Nanobody variants against a PII-like signaling protein

This site on the PII-like signaling protein from Paraburkholderia poses a mixed chemical problem. Its helices expose small aliphatic side chains next to glutamates, and the flanking loops offer polar groups and open backbone. A binder has to cover the nonpolar surface while leaving the polar groups paired or in water. The structures and binding outcomes described here come from a prediction model and have not been measured.

Target sequence: MMKGYQLTFYTEQNKRHGHQTVVECLLSIAKVVGIHGATVVAAAEGVGHAGARHAARFFELADQPFQVIFAVTEGEAEALLEAVRAGNVPVFYTRCPIEFGLLGEHADTKHPVRR

Starting nanobody: QWQLVESGGGLVQAGGSLRLSCTASGFTFSSFAIGWYRQTAGNEREWVAWIFTSGKSYYADSVKGRFTISRDNAKNTVYLQMNSLKPEDTAVYYCAAANFDTDGGLAIQYWGQGTPVTVSS

Predicted starting complex, target first:
Amino acid sequence: MMKGYQLTFYTEQNKRHGHQTVVECLLSIAKVVGIHGATVVAAAEGVGHAGARHAARFFELADQPFQVIFAVTEGEAEALLEAVRAGNVPVFYTRCPIEFGLLGEHADTKHPVRR
Amino acid sequence: QWQLVESGGGLVQAGGSLRLSCTASGFTFSSFAIGWYRQTAGNEREWVAWIFTSGKSYYADSVKGRFTISRDNAKNTVYLQMNSLKPEDTAVYYCAAANFDTDGGLAIQYWGQGTPVTVSS
Repeated sequence: MMKGYQLTFYTEQNKRHGHQTVVECLLSIAKVVGIHGATVVAAAEGVGHAGARHAARFFELADQPFQVIFAVTEGEAEALLEAVRAGNVPVFYTRCPIEFGLLGEHADTKHPVRR
Repeated sequence: QWQLVESGGGLVQAGGSLRLSCTASGFTFSSFAIGWYRQTAGNEREWVAWIFTSGKSYYADSVKGRFTISRDNAKNTVYLQMNSLKPEDTAVYYCAAANFDTDGGLAIQYWGQGTPVTVSS
């Protein structure tokens, strides 16, 4: 179990930064910074309260709302945000404190004898 | 032509210290974020630390508190001070220079050749 942050970046499918989409730019930054896990969500069912009107219009224009979501340690979050600032990537984000980890055969340091 | 040259690697006992240097030539060093990566045989390169153009530094959890990255733009050099070394720090250490490319993405533009570090118990 680790402590850190959920970082969520809010953008649109075709919104660009330079010759790339903002989504592509964020993923490139994450890769360089050393963050291996990202989830890209397109117009999820929970399009959030803020996006209700835009969601209805979104499906007609192919400029679908996208979220890029990271579960990261504090050091990773700080590096990611600094890189986004350094690139002048205009993007709205939220940062929520979280606990996160892997579940499965080895939920902690115990020997994997359960079935 | 561009170069990144690492130095300062070697053999050290656990608990010891090493200082790695990465010296750049042929490009505007001060406009790049500089990072250190390390690699053990058969594995992918692992991020260790970054120092950005702002001077702010960031570390992988495995080295935080033990390693310090710093830069001297007048000498086109970045340093990695490695203290309290452990056998699991044994790797080839690579310097990397990154900036935003013309496509708008962040990318590593230059890699050094690597300097081996061996930490014995």

Numbering is sequential along each chain, without an antibody scheme. At the start, binder Tyr37, Trp47 and Trp50 meet target Val32 and Val33, while Phe52 and Tyr58 of CDR2 face the helix bearing target Glu82. CDR3 reaches from target Ala86 across Ile29 to His19. Each design is compared with the parent, the best so far, and its mutations are kept only if it becomes the new parent.

1. Tyr58Met/Gly105Met leaves predicted affinity about the same. Methionine at 58 covers target Glu78, Ala79 and Glu82 as the tyrosine does. Position 105 trades a backbone hydrogen bond to target Gln20 for contact with Gln20, Glu24 and Ser28, so gains and losses may cancel.

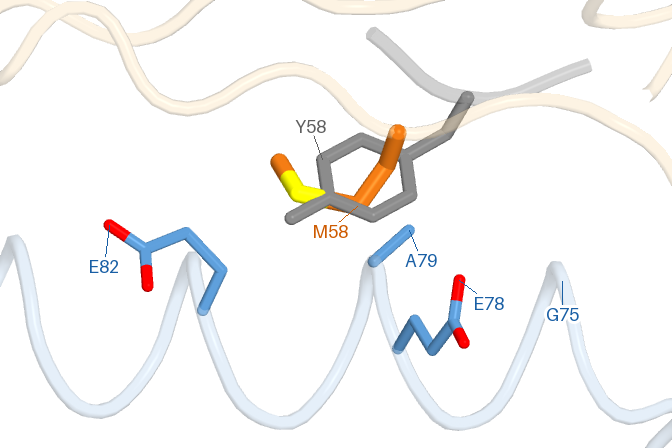
Tyr58Met, with the old side chain gray, the new one orange, and target Gly75, Glu78, Ala79 and Glu82 blue. Here and below, any dashes link polar atoms that lie close in one sampled model; the text counts only contacts that most of the models share.

2. With Gly105Ser, computed binding holds steady. Serine hydrogen-bonds to target Gln20 in place of the glycine backbone, while binder Asp103 loses its backbone bond to that glutamine. A small polar side chain appears to fit without adding much.

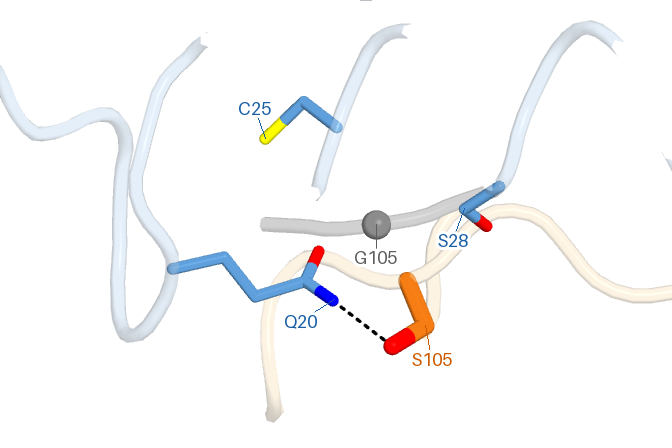
Gly105Ser beside target Gln20, Cys25 and Ser28.

3. Asp103His/Gly105His is predicted to diminish binding. His103 keeps the backbone pairing with target His19, but both positions lose their hydrogen bonds to target Gln20. His105 only rests against it, which may be poor compensation.

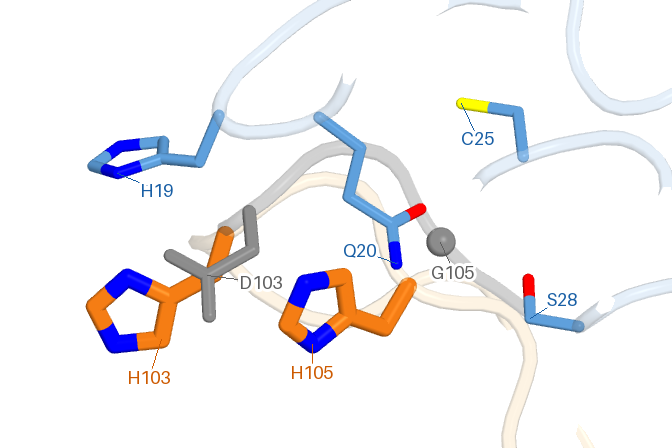
Asp103His/Gly105His with target His19, Gln20, Cys25 and Ser28.

4. For Ser54Gly/Tyr58Phe, the predicted effect is neutral. Position 54 gives up a marginal contact with target Glu82, and binder Lys56 gains a salt bridge to it. Phe58 retains the ring's contacts, suggesting that the hydroxyl is dispensable in this parent.

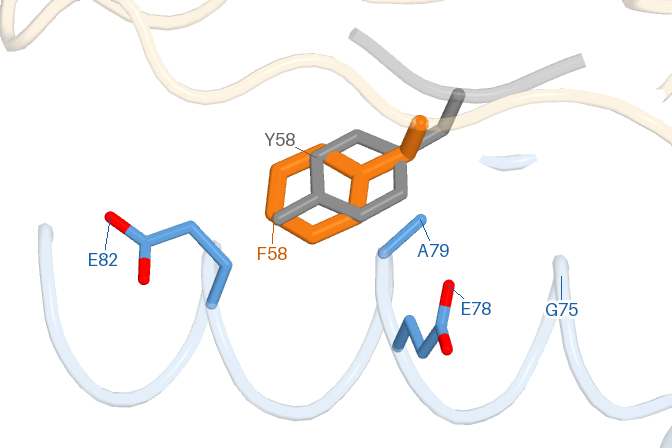
Tyr58Phe against target Gly75, Glu78, Ala79 and Glu82.

5. Thr102His makes little difference to computed binding. The backbone hydrogen bond to target His19 gives way to a glancing contact, so that bond probably contributes little.

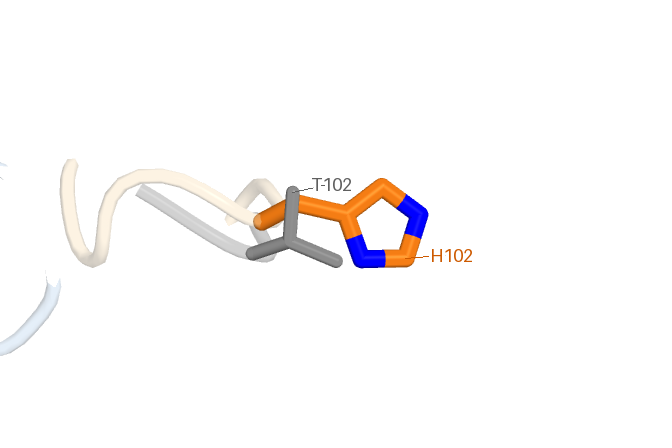
Thr102His, with no target residue near enough to draw.

6. With Tyr58Phe/Asp103Tyr, predicted affinity stays level. Phe58 again preserves the helix contacts, and Tyr103 keeps the backbone pairing with target His19 and Gln20. Main-chain bonding may explain why such different side chains serve at 103.

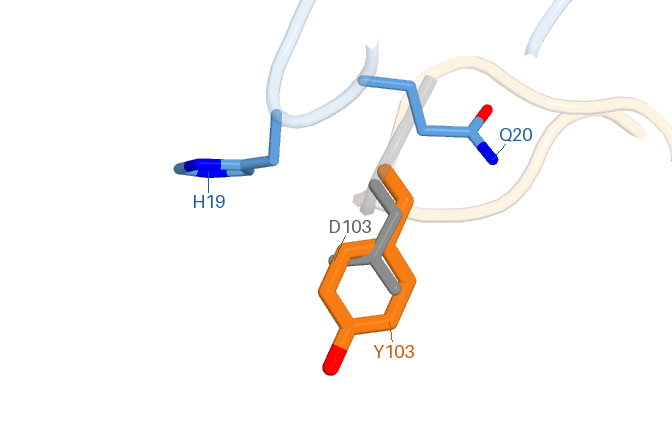
Asp103Tyr next to target His19 and Gln20.

7. Phe100Gly/Ala107Ile has a negative predicted effect. Removing the ring gives up contact with target Ile29, Ala86 and Gly87, and Ile107 finds no lasting partner. CDR3 also loses hydrogen bonds to target Gln20 and Ser28. Lost nonpolar burial is a plausible cause, though neither mutation is tested alone.

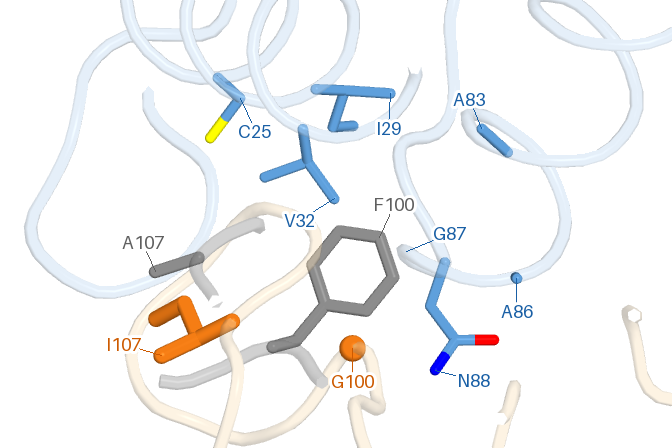
Phe100Gly/Ala107Ile among target Ile29, Val32, Ala83, Ala86 and Gly87.

8. Leu106Phe/Ala107Gly leaves computed binding essentially unchanged. Phe106 keeps the leucine's contacts with target Ser28, Ile29 and Val32 and also reaches Ala83, while position 107 stays peripheral. The patch seems to accept a larger hydrophobic group without rewarding it.

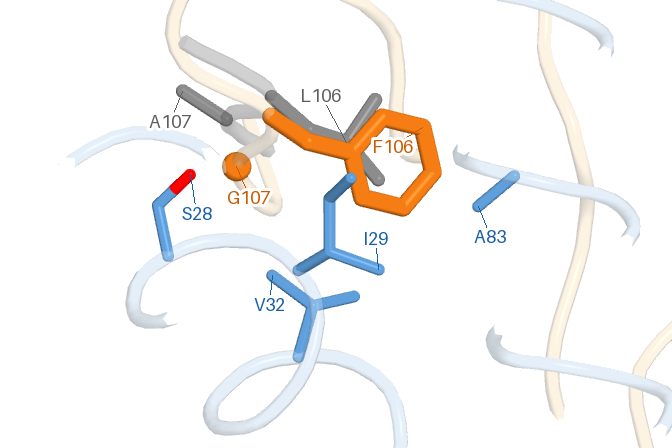
Leu106Phe/Ala107Gly with target Ser28, Ile29, Val32 and Ala83.

9. With Tyr58Trp/Gly104Leu, predicted affinity falls. The nanobody cannot be placed reliably, so no new contacts explain the result. Gly104 in the parent skims target His17 through Gln20, where leucine might crowd, but the larger ring at 58 could equally be responsible.

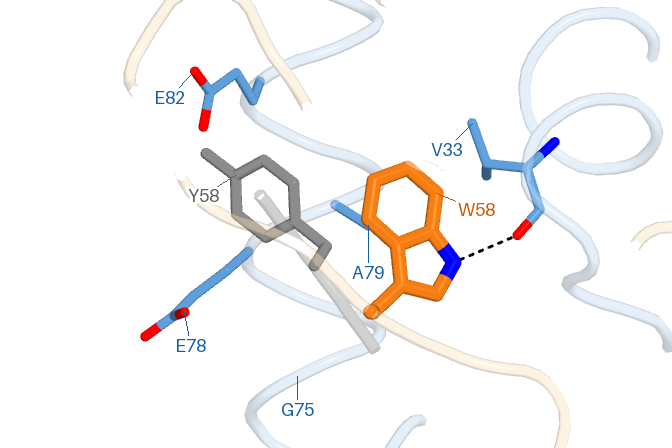
Tyr58Trp with target Val33, Gly75, Glu78, Ala79 and Glu82.

10. Ser54Tyr/Gly104Ser has no clear predicted effect. Tyr54 turns a faint contact with target Glu82 into a hydrogen bond. Meanwhile Ser104 makes no stable contact and binder Asp103 lets go of target Gln20, possibly offsetting that gain.

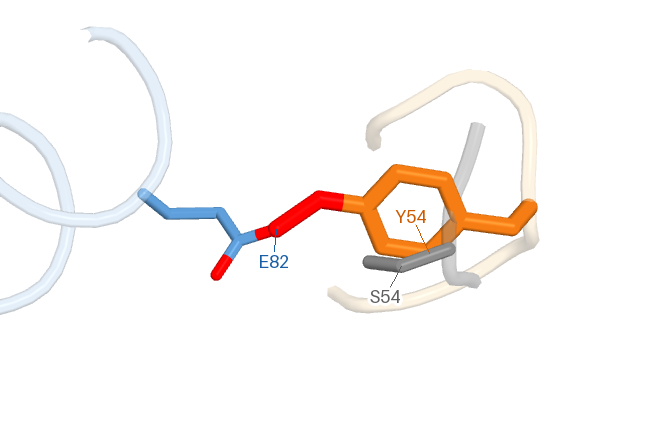
Ser54Tyr beside target Glu82.

11. After Phe100His/Thr102His, computed binding is about the same. His100 leaves target Ile29 but hydrogen-bonds to the backbone of Ala83 and Gly87, while position 102 loses its bond to target His19. A polar ring can apparently stand in at 100 by engaging exposed backbone.

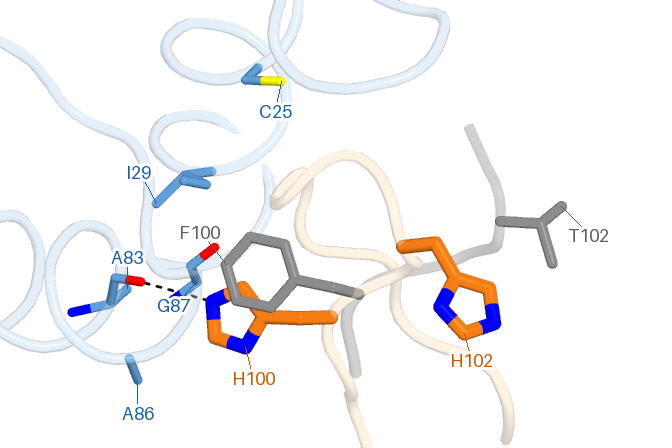
Phe100His/Thr102His near target Ile29, Ala83, Ala86 and Gly87.

12. With Tyr58Lys/Asp103Tyr, predicted affinity falls sharply. No dependable complex emerges. This sequence differs from design 6 only in having lysine for phenylalanine at 58, which points to the lysine. Its slender, charged chain may cover the surface around target Ala79 poorly.

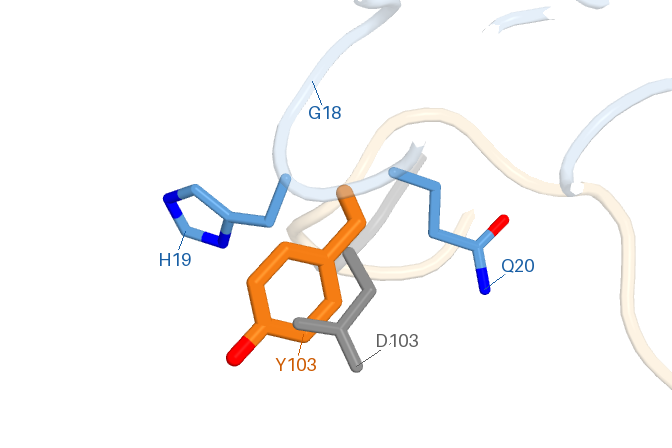
Asp103Tyr, with the variant laid onto the parent's pose, near target Gly18, His19 and Gln20.

13. For Phe52Tyr/Ala98Thr, computed binding goes down. The ring at 52 moves from target Glu82 and Ala83 to Ala86, and CDR3 loses contacts with target Gly87 and Gln20. Thr98, like the alanine, only grazes target Val32. The added hydroxyl may displace the ring, although an indirect effect of Thr98 remains possible.

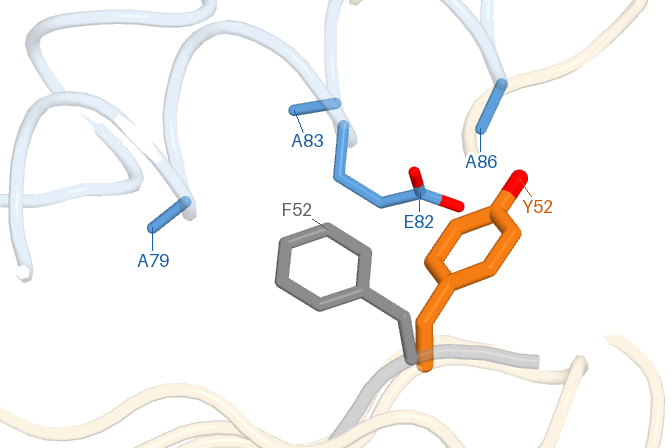
Phe52Tyr against target Ala79, Glu82, Ala83 and Ala86.

14. Ser54Thr/Tyr58Arg is predicted to boost binding, and this design becomes the parent. Where serine hardly reaches the target, Thr54 hydrogen-bonds to Glu82 and touches Ala86. Arg58 still lies along target Glu78, Ala79 and Glu82 and adds a salt bridge to Glu82, despite the like charge of target Arg85 nearby. Both side chains suit a carboxylate, so the credit cannot be divided.

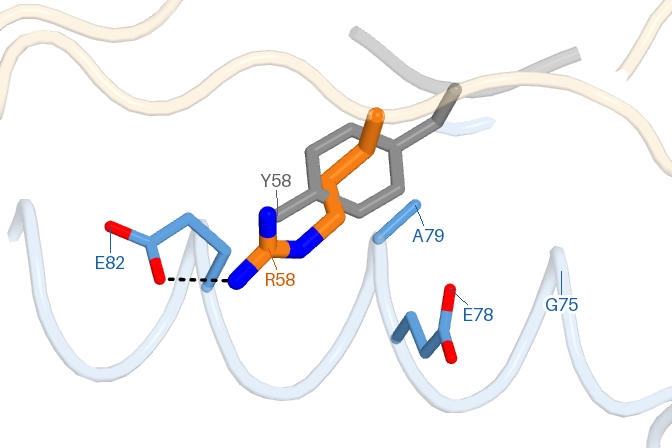
Tyr58Arg alongside target Gly75, Glu78, Ala79 and Glu82.

15. Thr53Lys/Thr102Gln has a negative predicted effect. Neither position makes much contact before or after, but binder Thr54 loses target Glu82 and Ala86, and binder Phe52 also leaves Ala86. The cost may come from disturbing these CDR2 neighbors.

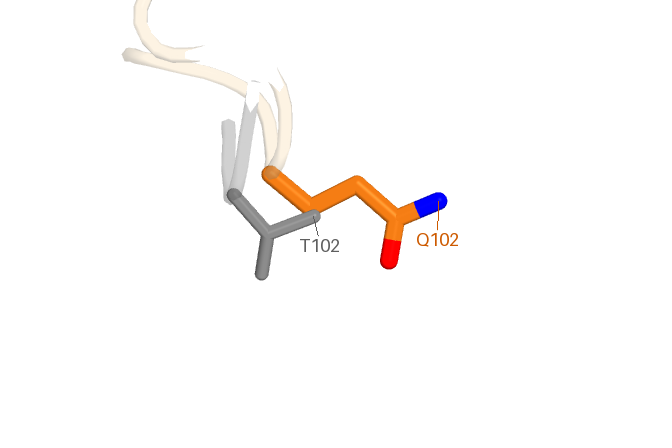
Thr102Gln, with no target residue within drawing distance.

16. With Ala107Pro, predicted affinity rises, and the mutation is carried forward. Alanine only brushes target Val32, whereas proline sits against Ser28, Ile29 and Val32. Its ring probably supplies compact nonpolar surface while stiffening CDR3. Binder Tyr37 and Trp50 also gain hydrogen bonds to the backbone of target Val33, as binder Trp47 shifts to target Glu76.

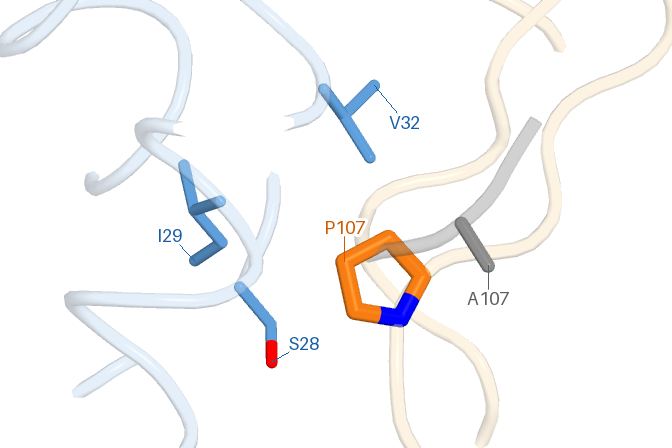
Ala107Pro with target Ser28, Ile29 and Val32.

17. For Gly104Ser/Leu106Glu, computed binding goes down steeply. In the current parent, Gly104 pairs backbones with target His19 and Leu106 lies against target Gln20; the variant has no trustworthy placement. Glutamate may be costly to bury or repelled by target Glu24. Ser104 is tolerated in design 10, but the loop's contacts have since changed, so it may share the blame.

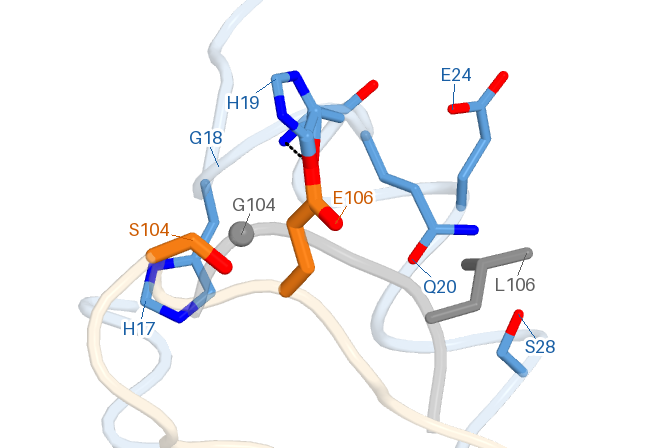
Gly104Ser/Leu106Glu near target His17, His19, Gln20, Glu24 and Ser28.

18. Asp101His/Leu106His is predicted to diminish binding. His101 keeps a hydrogen bond to target Asn88 and adds one to the Ala86 backbone. However, His106 leaves target Gln20, and binder Gly104 loses its pairing with target His19. Together with designs 8 and 17, this suggests a preference for a hydrophobic residue at 106, though no design isolates it.

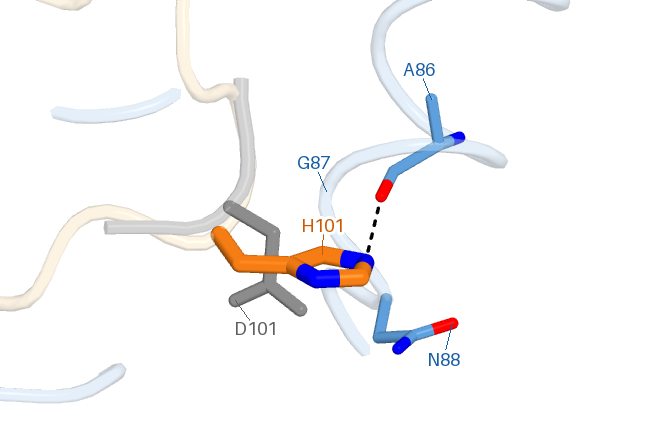
Asp101His beside target Ala86, Gly87 and Asn88.

19. With Arg58Tyr/Gln109Ile, computed binding goes up, giving a new parent. Tyr58 replaces the salt bridge to target Glu82 with a hydrogen bond and close contact. Ile109 gives up glutamine's bond to the backbone of target Val32 but stays against that residue, a reasonable nonpolar match. Binder Tyr37 also gains a bond to the backbone of target Gly34. Either mutation could account for the gain.

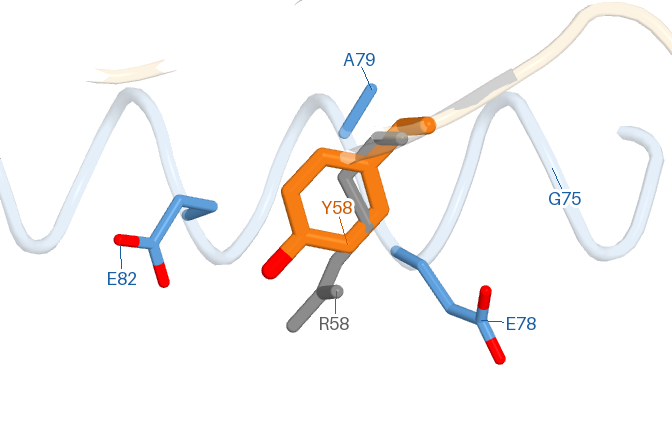
Arg58Tyr facing target Gly75, Glu78, Ala79 and Glu82.

Design 19 is the best overall, with predicted binding far above that of the start. It carries Ser54Thr/Ala107Pro/Gln109Ile, and position 58 is back to tyrosine.

Final nanobody: QWQLVESGGGLVQAGGSLRLSCTASGFTFSSFAIGWYRQTAGNEREWVAWIFTTGKSYYADSVKGRFTISRDNAKNTVYLQMNSLKPEDTAVYYCAAANFDTDGGLPIIYWGQGTPVTVSS

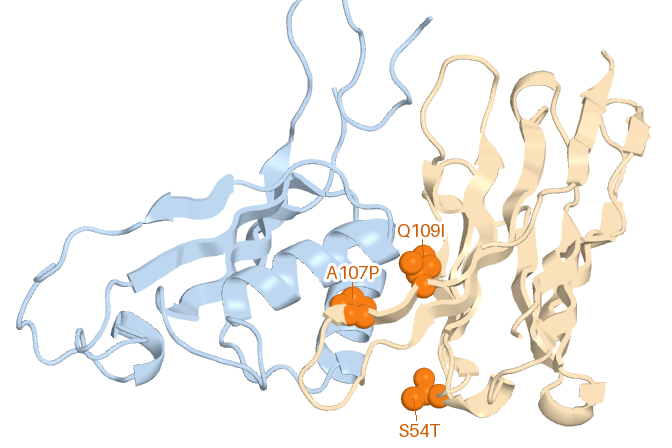
The final complex, with the target pale blue, the binder pale orange, and side chains that differ from the start as orange spheres.

The predictions favor nonpolar cover over target Ile29, Val32 and Val33, supplied by binder Trp50, Phe100, Pro107 and Ile109, with binder Tyr37 bonding to the adjacent backbone. Proline at 107 is the only mutation shown to help by itself. Along the helix around target Glu82, they favor phenylalanine at binder position 52 and a side chain at 58 that both covers the surface and engages the carboxylate, as tyrosine or arginine can. Binder Thr54 is less certain, since its contacts do not persist in the final complex. Near target His19 and Gln20, they favor a CDR3 that keeps its backbone pairing, with glycine at 104 and a hydrophobic residue at 106.

The changes to avoid, inferred from paired mutations, are lysine at 58, loss of the ring at 100, and glutamate or histidine at 106. Tyrosine at 52, lysine at 53, tryptophan at 58, leucine at 104, and histidines at both 103 and 105 also accompany lower predicted affinity.